# Designing a minibinder for hemerythrin

The target is a bacterial hemerythrin: MKATEQLRNEHEGVLLMLRILGEVSRQLETTGTIHNEHLENILEFLKIFVDKCHHGKEEELLFPALVHVGIPQDGPIAAMLFEHEMGRKYIRVMTDAFDRHKLKDASAAEAIVRNAQDYIALLTDHIDKENNILFAMADDRLSPEAQEKLFEGFEKIEESRIGSGKHEEFHSLLHKLADFYLKGCCDQ

The starting minibinder is: QSLSPLTEEEWDELWSLFGKVYAAPTPEERRRAKEEAIKYIERLKARYGEKMPSLKRYLDAVKRDK

Backbone model:
């Protein structure tokens, strides 16, 4: 399997969670309530699976490999890195707002909703650009040997940053939340 | 060397055009940069056709860019 194919497969899980977050945000906006455990688990997924692991693979292994084969660091790669930082900020703001919501701060719900919507918009566009521009360029420029080395490096990052127990939790979490929030959703 | 039919000069131009799109400081400049990138990718598609299917991906993605 290509390293870029692993990342594309992970994007399917991220996109599913973004749909879940969108529905959680919609319900919070219309009813004023959320299932605290669900949002806690969603934020953990965004911090660990998305930011620490998935973006870590890109930043530490993929993007340096792309620079090595001629893709400029100050073009598409710099843009993706900036969007990773923006995503981190949205996750941090959502987390802080959620803590305030648990303490009954009346303004917290709006902050959660706004930052969730901005995060969803940011990451949806981000994933499209990666899948269809940057990863396609990677497939055109990286040798099969380079792809294999990246894949092996990704496996090591995944082992160290997620581990098998947490990985199973995230997989189960996606299915549980999709069943709860997304009527007629896919089997993933 | 690339696993595609593009020359290194064609790759450099393509990357420069995407850089201009992503670095555009205003919506107007981004729109102009997108138009320039679209024209170039369409020229590459005319030249290489099915030999480089990723060009369609690039083109469609630039058109979707906000």
């Amino acid at each position: 399997m290509k390293a870029t194919e692993q990342l594309r497969n992970e994007h399917e899980g991220v996109l599913l969670m973004l749909r879940i977050l969108g529905e959680v945000s919609r319900q919070l906006e219309t009813t004023g309530t959320i299932h605290n455990e669900h949002l806690e688990n969603i934020l953990e997924f965004l911090k660990i699976f998305v930011d620490k692991c998935h973006h870590g693979k890109e930043e530490e292994l993929l993007f340096p490999a792309l620079v090595h084969v001629g893709i400029p660091q100050d073009g598409p790669i710099a843009a993706m890195l900036f969007e990773h930082e923006m995503g981190r900020k949205y996750i941090r703001v959502m987390t802080d707002a959620f803590d305030r919501h648990k303490l009954k701060d009346a303004s917290a719900a709006e902050a959660i909703v706004r930052n969730a919507q901005d995060y969803i918009a940011l990451l949806t566009d981000h994933i499209d650009k990666e899948n269809n521009i940057l990863f396609a360029m990677a497939d055109d420029r990286l040798s099969p040997e380079a792809q294999e080395k990246l894949f092996e490096g990704f496996e090591k990052i995944e082992e160290s940053r997620i581990g098998s127990g947490k990985h199973e939790e995230f997989h189960s979490l996606l299915h549980k939340l999709a069943d709860f929030y997304l009527k007629g959703c896919c089997d993933q | 060397q690339s696993l595609s039919p593009l020359t290194e000069e064609e790759w450099d131009e393509l990357w420069s055009l995407f850089g201009k799109v992503y670095a555009a400081p205003t919506p107007e400049e981004r729109r102009r940069a997108k138009e320039e990138a679209i024209k170039y990718i369409e020229r590459l598609k005319a030249r290489y056709g099915e030999k480089m299917p990723s060009l369609k991906r690039y083109l469609d993605a630039v058109k979707r860019d906000k």

All structures and effects described here come from computer modelling, so they are plausible predictions that no experiment has checked.

## The binder's third helix

The first mutant carries K56Q, at a lysine with no lasting contact with the target. It scores level with the parent sequence (the best design so far), which is kept. Gln56 makes no lasting contact either, so the lost charge probably matters little.

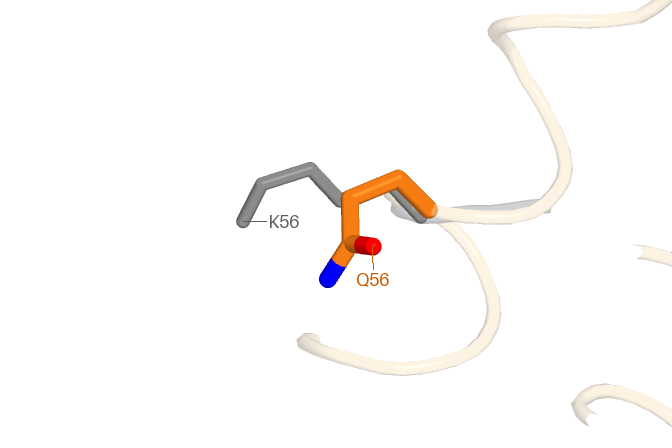
K56Q, with the old side chain gray and the new one orange; target residues, blue in other close-ups, are too distant to appear. In every panel, a dashed line is a polar contact in that particular model; the text goes by what most predictions agree on, which may be fewer bonds.

Next come S54Y and Y58I. Both original residues hydrogen-bond to the target's Asp140, and Tyr58 also lies against Ile133, Ala136 and Met137, bonding to the backbone of the last two. The mutant scores far below the parent sequence. Both replacements only graze the target, and the binder's Leu3 and Ser4 lose Asp140. Losing this polar network is a likely cause, though the blame cannot be divided.

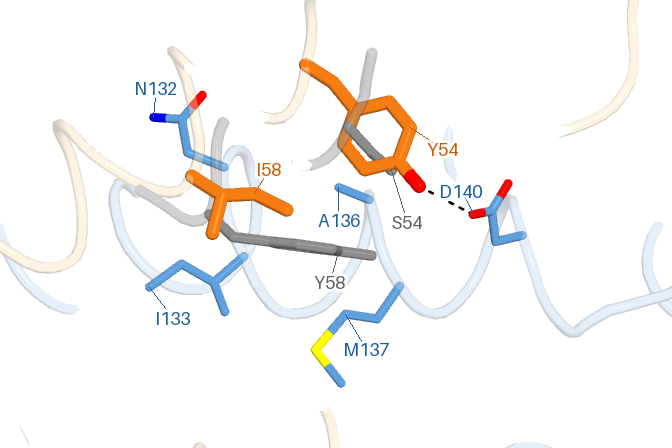
S54Y and Y58I beside target residues Ile133, Ala136, Met137 and Asp140.

## Contacts around the target's Ile133 and Arg141

S2V replaces a serine resting on the target's Arg141, while F18Y adds a hydroxyl to a ring lying on Ile133 and Met137. Predicted binding is worse. Tyr18 keeps both partners, but Val2 disengages and Leu3 loses its backbone bond to Asp140. Either that loosening or a hydroxyl in a greasy spot could be responsible.

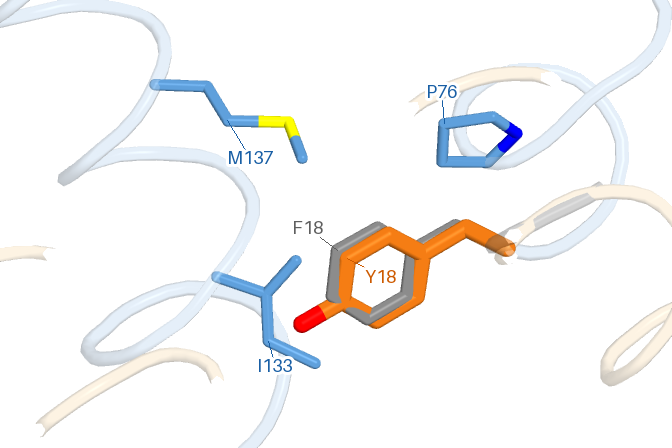
F18Y with the target's Pro76, Ile133 and Met137.

S2E changes the same serine, together with R57I. The binder's Arg57 hydrogen-bonds to the target's Asn132 and sits near the like-charged Arg8. This pair scores far below the parent sequence. Ile57 touches Asn132 without bonding, Glu2 finds no stable partner, and Leu3's backbone bond goes again. Any relief of charge repulsion seems to be outweighed.

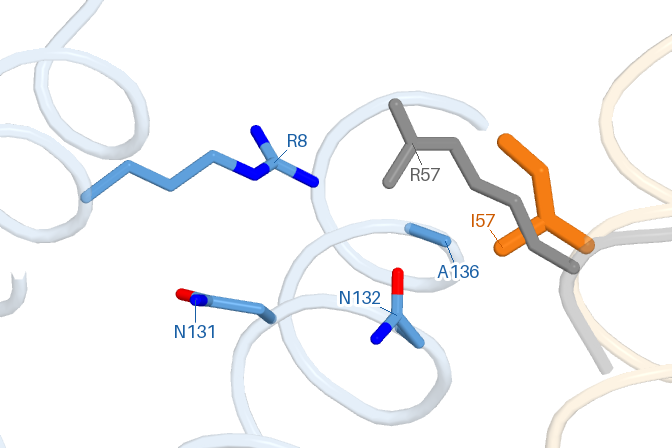
R57I near the target's Arg8 and Asn132.

## The opening loop and first helix

L6T alters a loop residue that has no regular target partner. The mutant is predicted to bind much worse. Thr6 also stays clear of the target, while the binder's Trp15 shifts from Gly70 and Arg141 toward Pro76 and Ile77. Direct contacts don't explain the drop; perhaps leucine supports the binder's own fold.

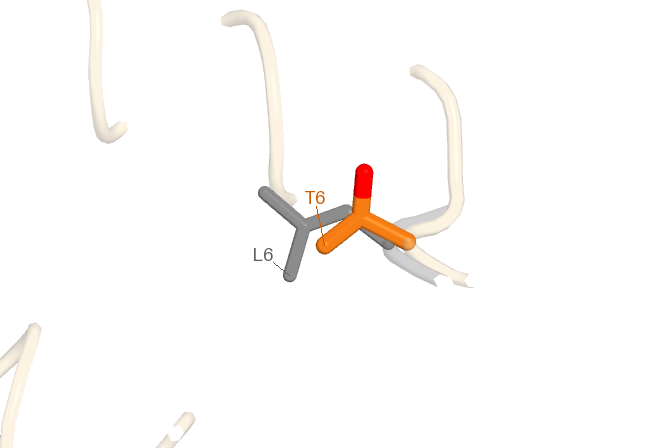
L6T, with no target residue near enough to draw.

Y22M removes a ring that lies against the target's Pro76, Ala79 and Lys129. It lands far below the parent sequence. Met22 keeps Pro76 and Lys129 and reaches Met80, but gives up Ala79, and Arg57 loses its bond to Asn132. A flexible chain may brace this surface less well than a flat ring.

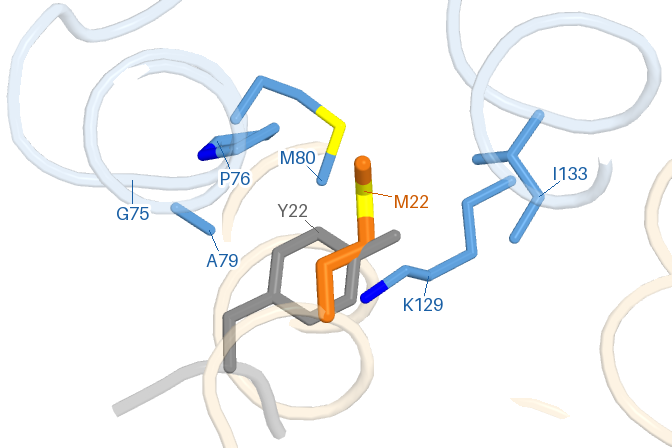
Y22M among the target's Pro76, Ala79, Met80 and Lys129.

E8Q neutralizes the binder's salt-bridge partner for Arg141, and K66A trims the last residue, which has no persistent target contact. Together they score much lower. Gln8 only brushes Arg141, and Ala66 stays unengaged. The broken charge pair is the obvious suspect, but it is not tested alone.

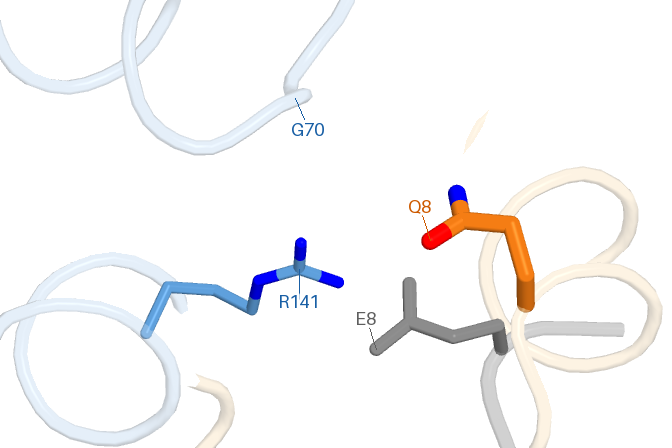
E8Q beside the target's Gly70 and Arg141.

## The surface from Ala136 to Asp140

Y58V by itself removes the tyrosine that covers the target's Ile133, Ala136 and Met137 and bonds to Asp140. The mutant scores below the parent sequence. Val58 makes only glancing contacts and none of tyrosine's hydrogen bonds, suggesting that it is too short and too nonpolar for this site.

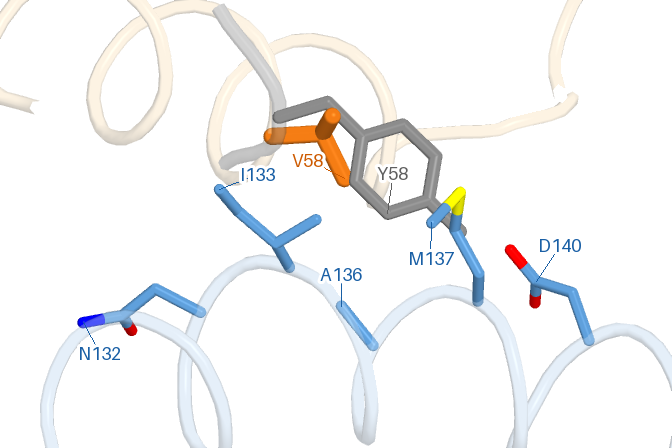
Y58V facing the target's Ile133, Ala136, Met137 and Asp140.

Y58F takes only the hydroxyl from that tyrosine, alongside Q1R at a glutamine that skims the target's Arg141. Predicted binding falls sharply. Phe58 still covers the same hydrophobic residues but forms no hydrogen bonds, and Arg1 has no stable contact. The hydroxyl probably matters, although the added positive charge could contribute.

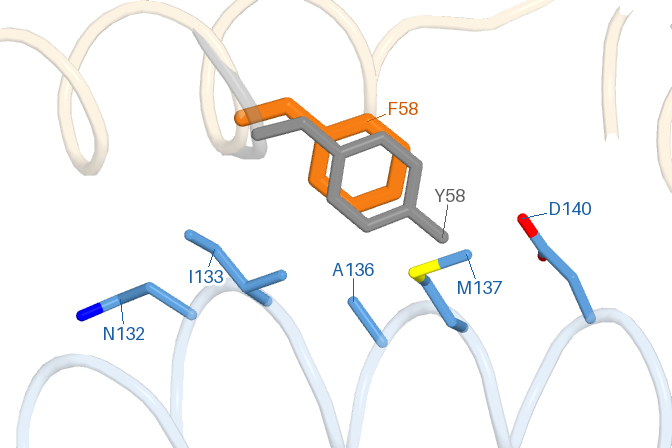
Y58F with the target's Ile133, Ala136, Met137 and Asp140.

L3R changes a residue whose backbone bonds to the backbone of the target's Asp140. The score is essentially unchanged, and the parent sequence stays. Arg3 meets Asp140 only lightly, so this position appears tolerant, with no evident reward for a positive charge.

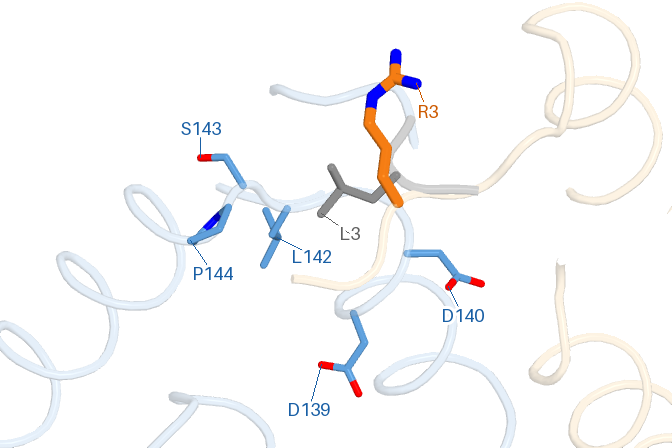
L3R near the target's Asp139, Asp140 and Leu142.

## The patch from Asp128 to Met137

R57L and R64A remove the binder arginines that bond to Asn132 and form a salt bridge with Asp128, respectively. This mutant scores far below the parent sequence. The model cannot place it reliably on the target, so its contacts are unknown. These polar links may together help position the third helix.

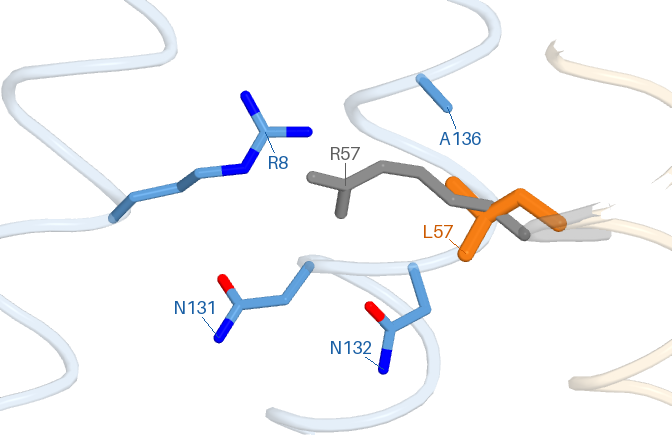
R57L with the target's Arg8, Asn131 and Asn132.

S2N swaps the serine beside the target's Arg141, and A61V enlarges an alanine lying against Ile133. The pair is predicted to bind much worse. Val61 touches Asn132 as well as Ile133, but Asn2 makes only faint contact, and Ser4 and Trp15 lose partners. The branched valine may nudge the binder out of place, though S2N clouds that reading.

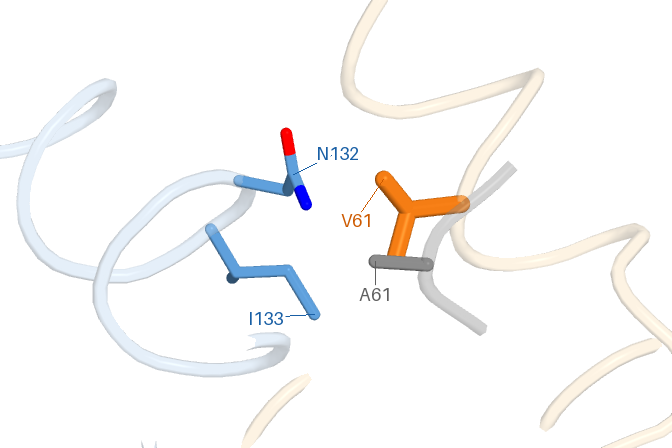
A61V against the target's Asn132 and Ile133.

L14F puts a ring where leucine meets the target's Met137, while K66I changes the unengaged final lysine. The result is a lower score. Phe14 still meets Met137 and Ile66 remains free, so the contacts offer no explanation.

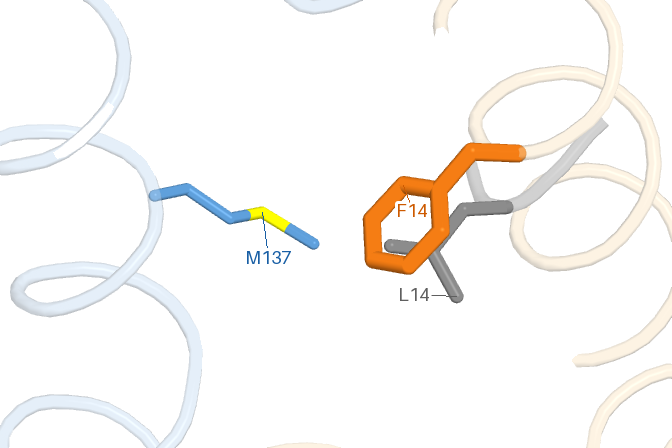
L14F next to the target's Met137.

F18Y returns, now with A61F; both original residues touch the target's Ile133, and Phe18 also touches Met137. The mutant falls far below the parent sequence. Tyr18 keeps its partners and Phe61 reaches Asp128 and Lys129, but Tyr58 loses Ile133. As with valine, extra bulk at position 61 may crowd the interface, although neither substitution is isolated.

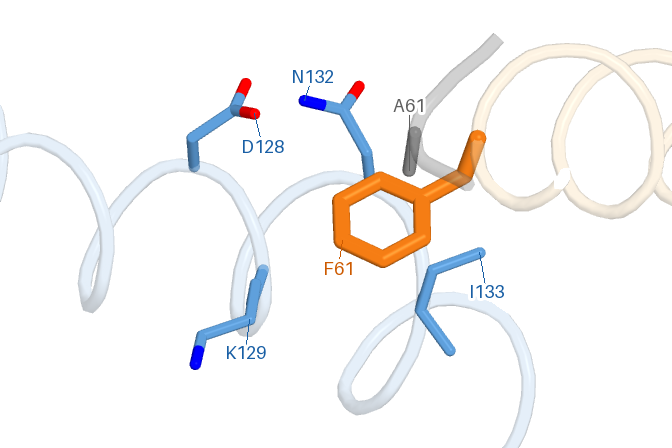
A61F among the target's Asp128, Lys129, Asn132 and Ile133.

## Contacts near the target's Ile71, Pro76 and Lys129

W11F shrinks a ring resting on the target's Asp140 and Arg141, and Y22F removes the hydroxyl from the ring on Pro76, Ala79 and Lys129. This mutant scores above the parent sequence and takes its place. Phe11 now meets Ile71, Met137 and Arg141, while Phe22 adds Met80 and Ile133. Between them, the binder's Trp15 gains hydrogen bonds to the backbone of Pro72 and Asp74. Less polar rings plausibly fit this greasy surface better, and unlike methionine, Phe22 keeps the flat shape. The credit belongs to the pair.

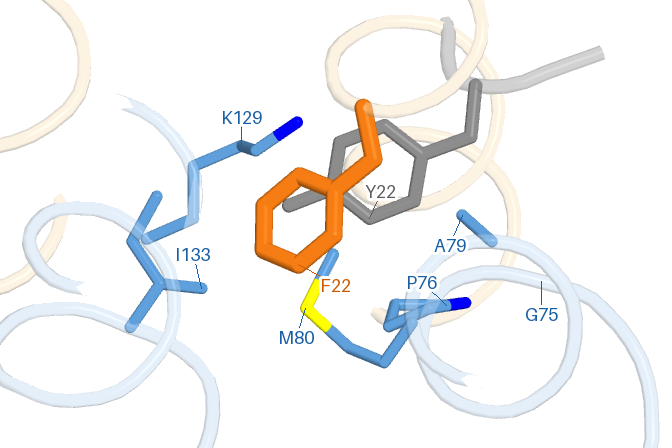
Y22F among the target's Pro76, Ala79, Met80, Lys129 and Ile133.

On this new parent sequence, D65V replaces an aspartate with no lasting target contact. It is predicted to bind better and is kept. Val65 settles against the target's Lys129, and at the binder's other end Ser2 and Leu3 gain hydrogen bonds to Asp140. The salt bridges from Glu8 to Arg141 and from Arg30 to Asp125 disappear, so they seem dispensable here. Valine probably suits lysine's hydrocarbon stem, and it also removes a negative charge near the target's acidic Asp125.

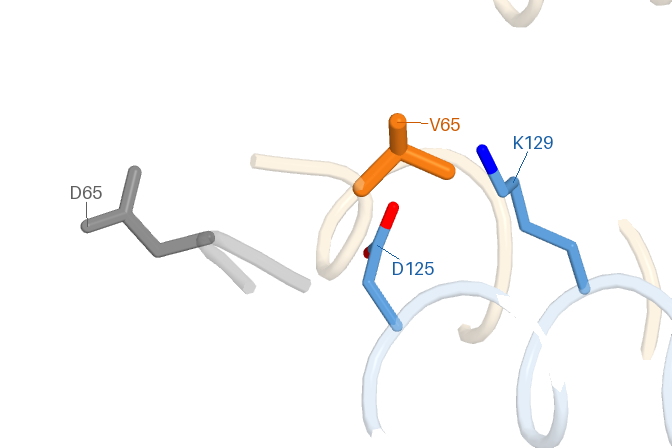
D65V near the target's Asp125 and Lys129, with the old binder overlaid on the new pose.

## What hemerythrin asks of a binder

The best design combines W11F, Y22F and D65V. It scores far above the starting sequence, and its interface is modelled with confidence.

Its sequence is: QSLSPLTEEEFDELWSLFGKVFAAPTPEERRRAKEEAIKYIERLKARYGEKMPSLKRYLDAVKRVK

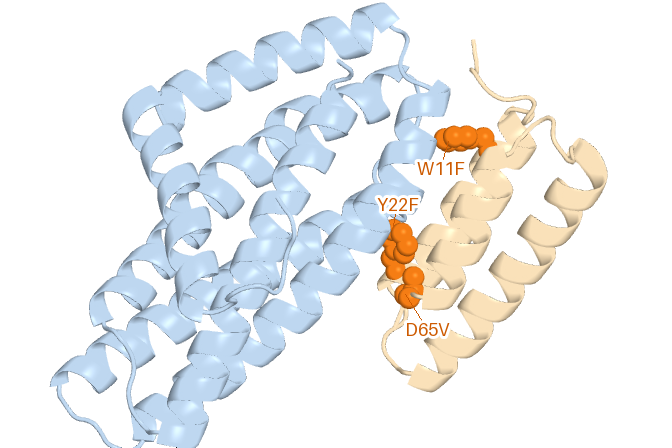
The final complex, with the target pale blue, the binder pale orange and the changed side chains as orange spheres.

The predictions favor a hydrophobic first helix, with Phe11, Leu14, Trp15, Phe18 and Phe22 spread over the target's Ile71, Pro76, Met80, Ile133 and Met137. On the third helix they favor tyrosine at 58, with both its ring and its hydroxyl, and a small residue at 61. A nonpolar side chain at 65 suits the target's Lys129.

Polar contacts frame this core: the binder's Arg57 bonds to Asn132, Arg64 pairs with Asp128, and the loop from Ser2 to Ser4 holds Asp140. Positions 3 and 56 tolerate the substitutions tried.

The clearest changes to avoid are methionine at 22, valine at 58 and threonine at 6, each of which scores lower on its own. Replacing Ser2, Glu8 or the two arginines, enlarging Leu14 or Ala61, and adding a hydroxyl to Phe18 also look unfavorable, but that evidence comes only from paired substitutions.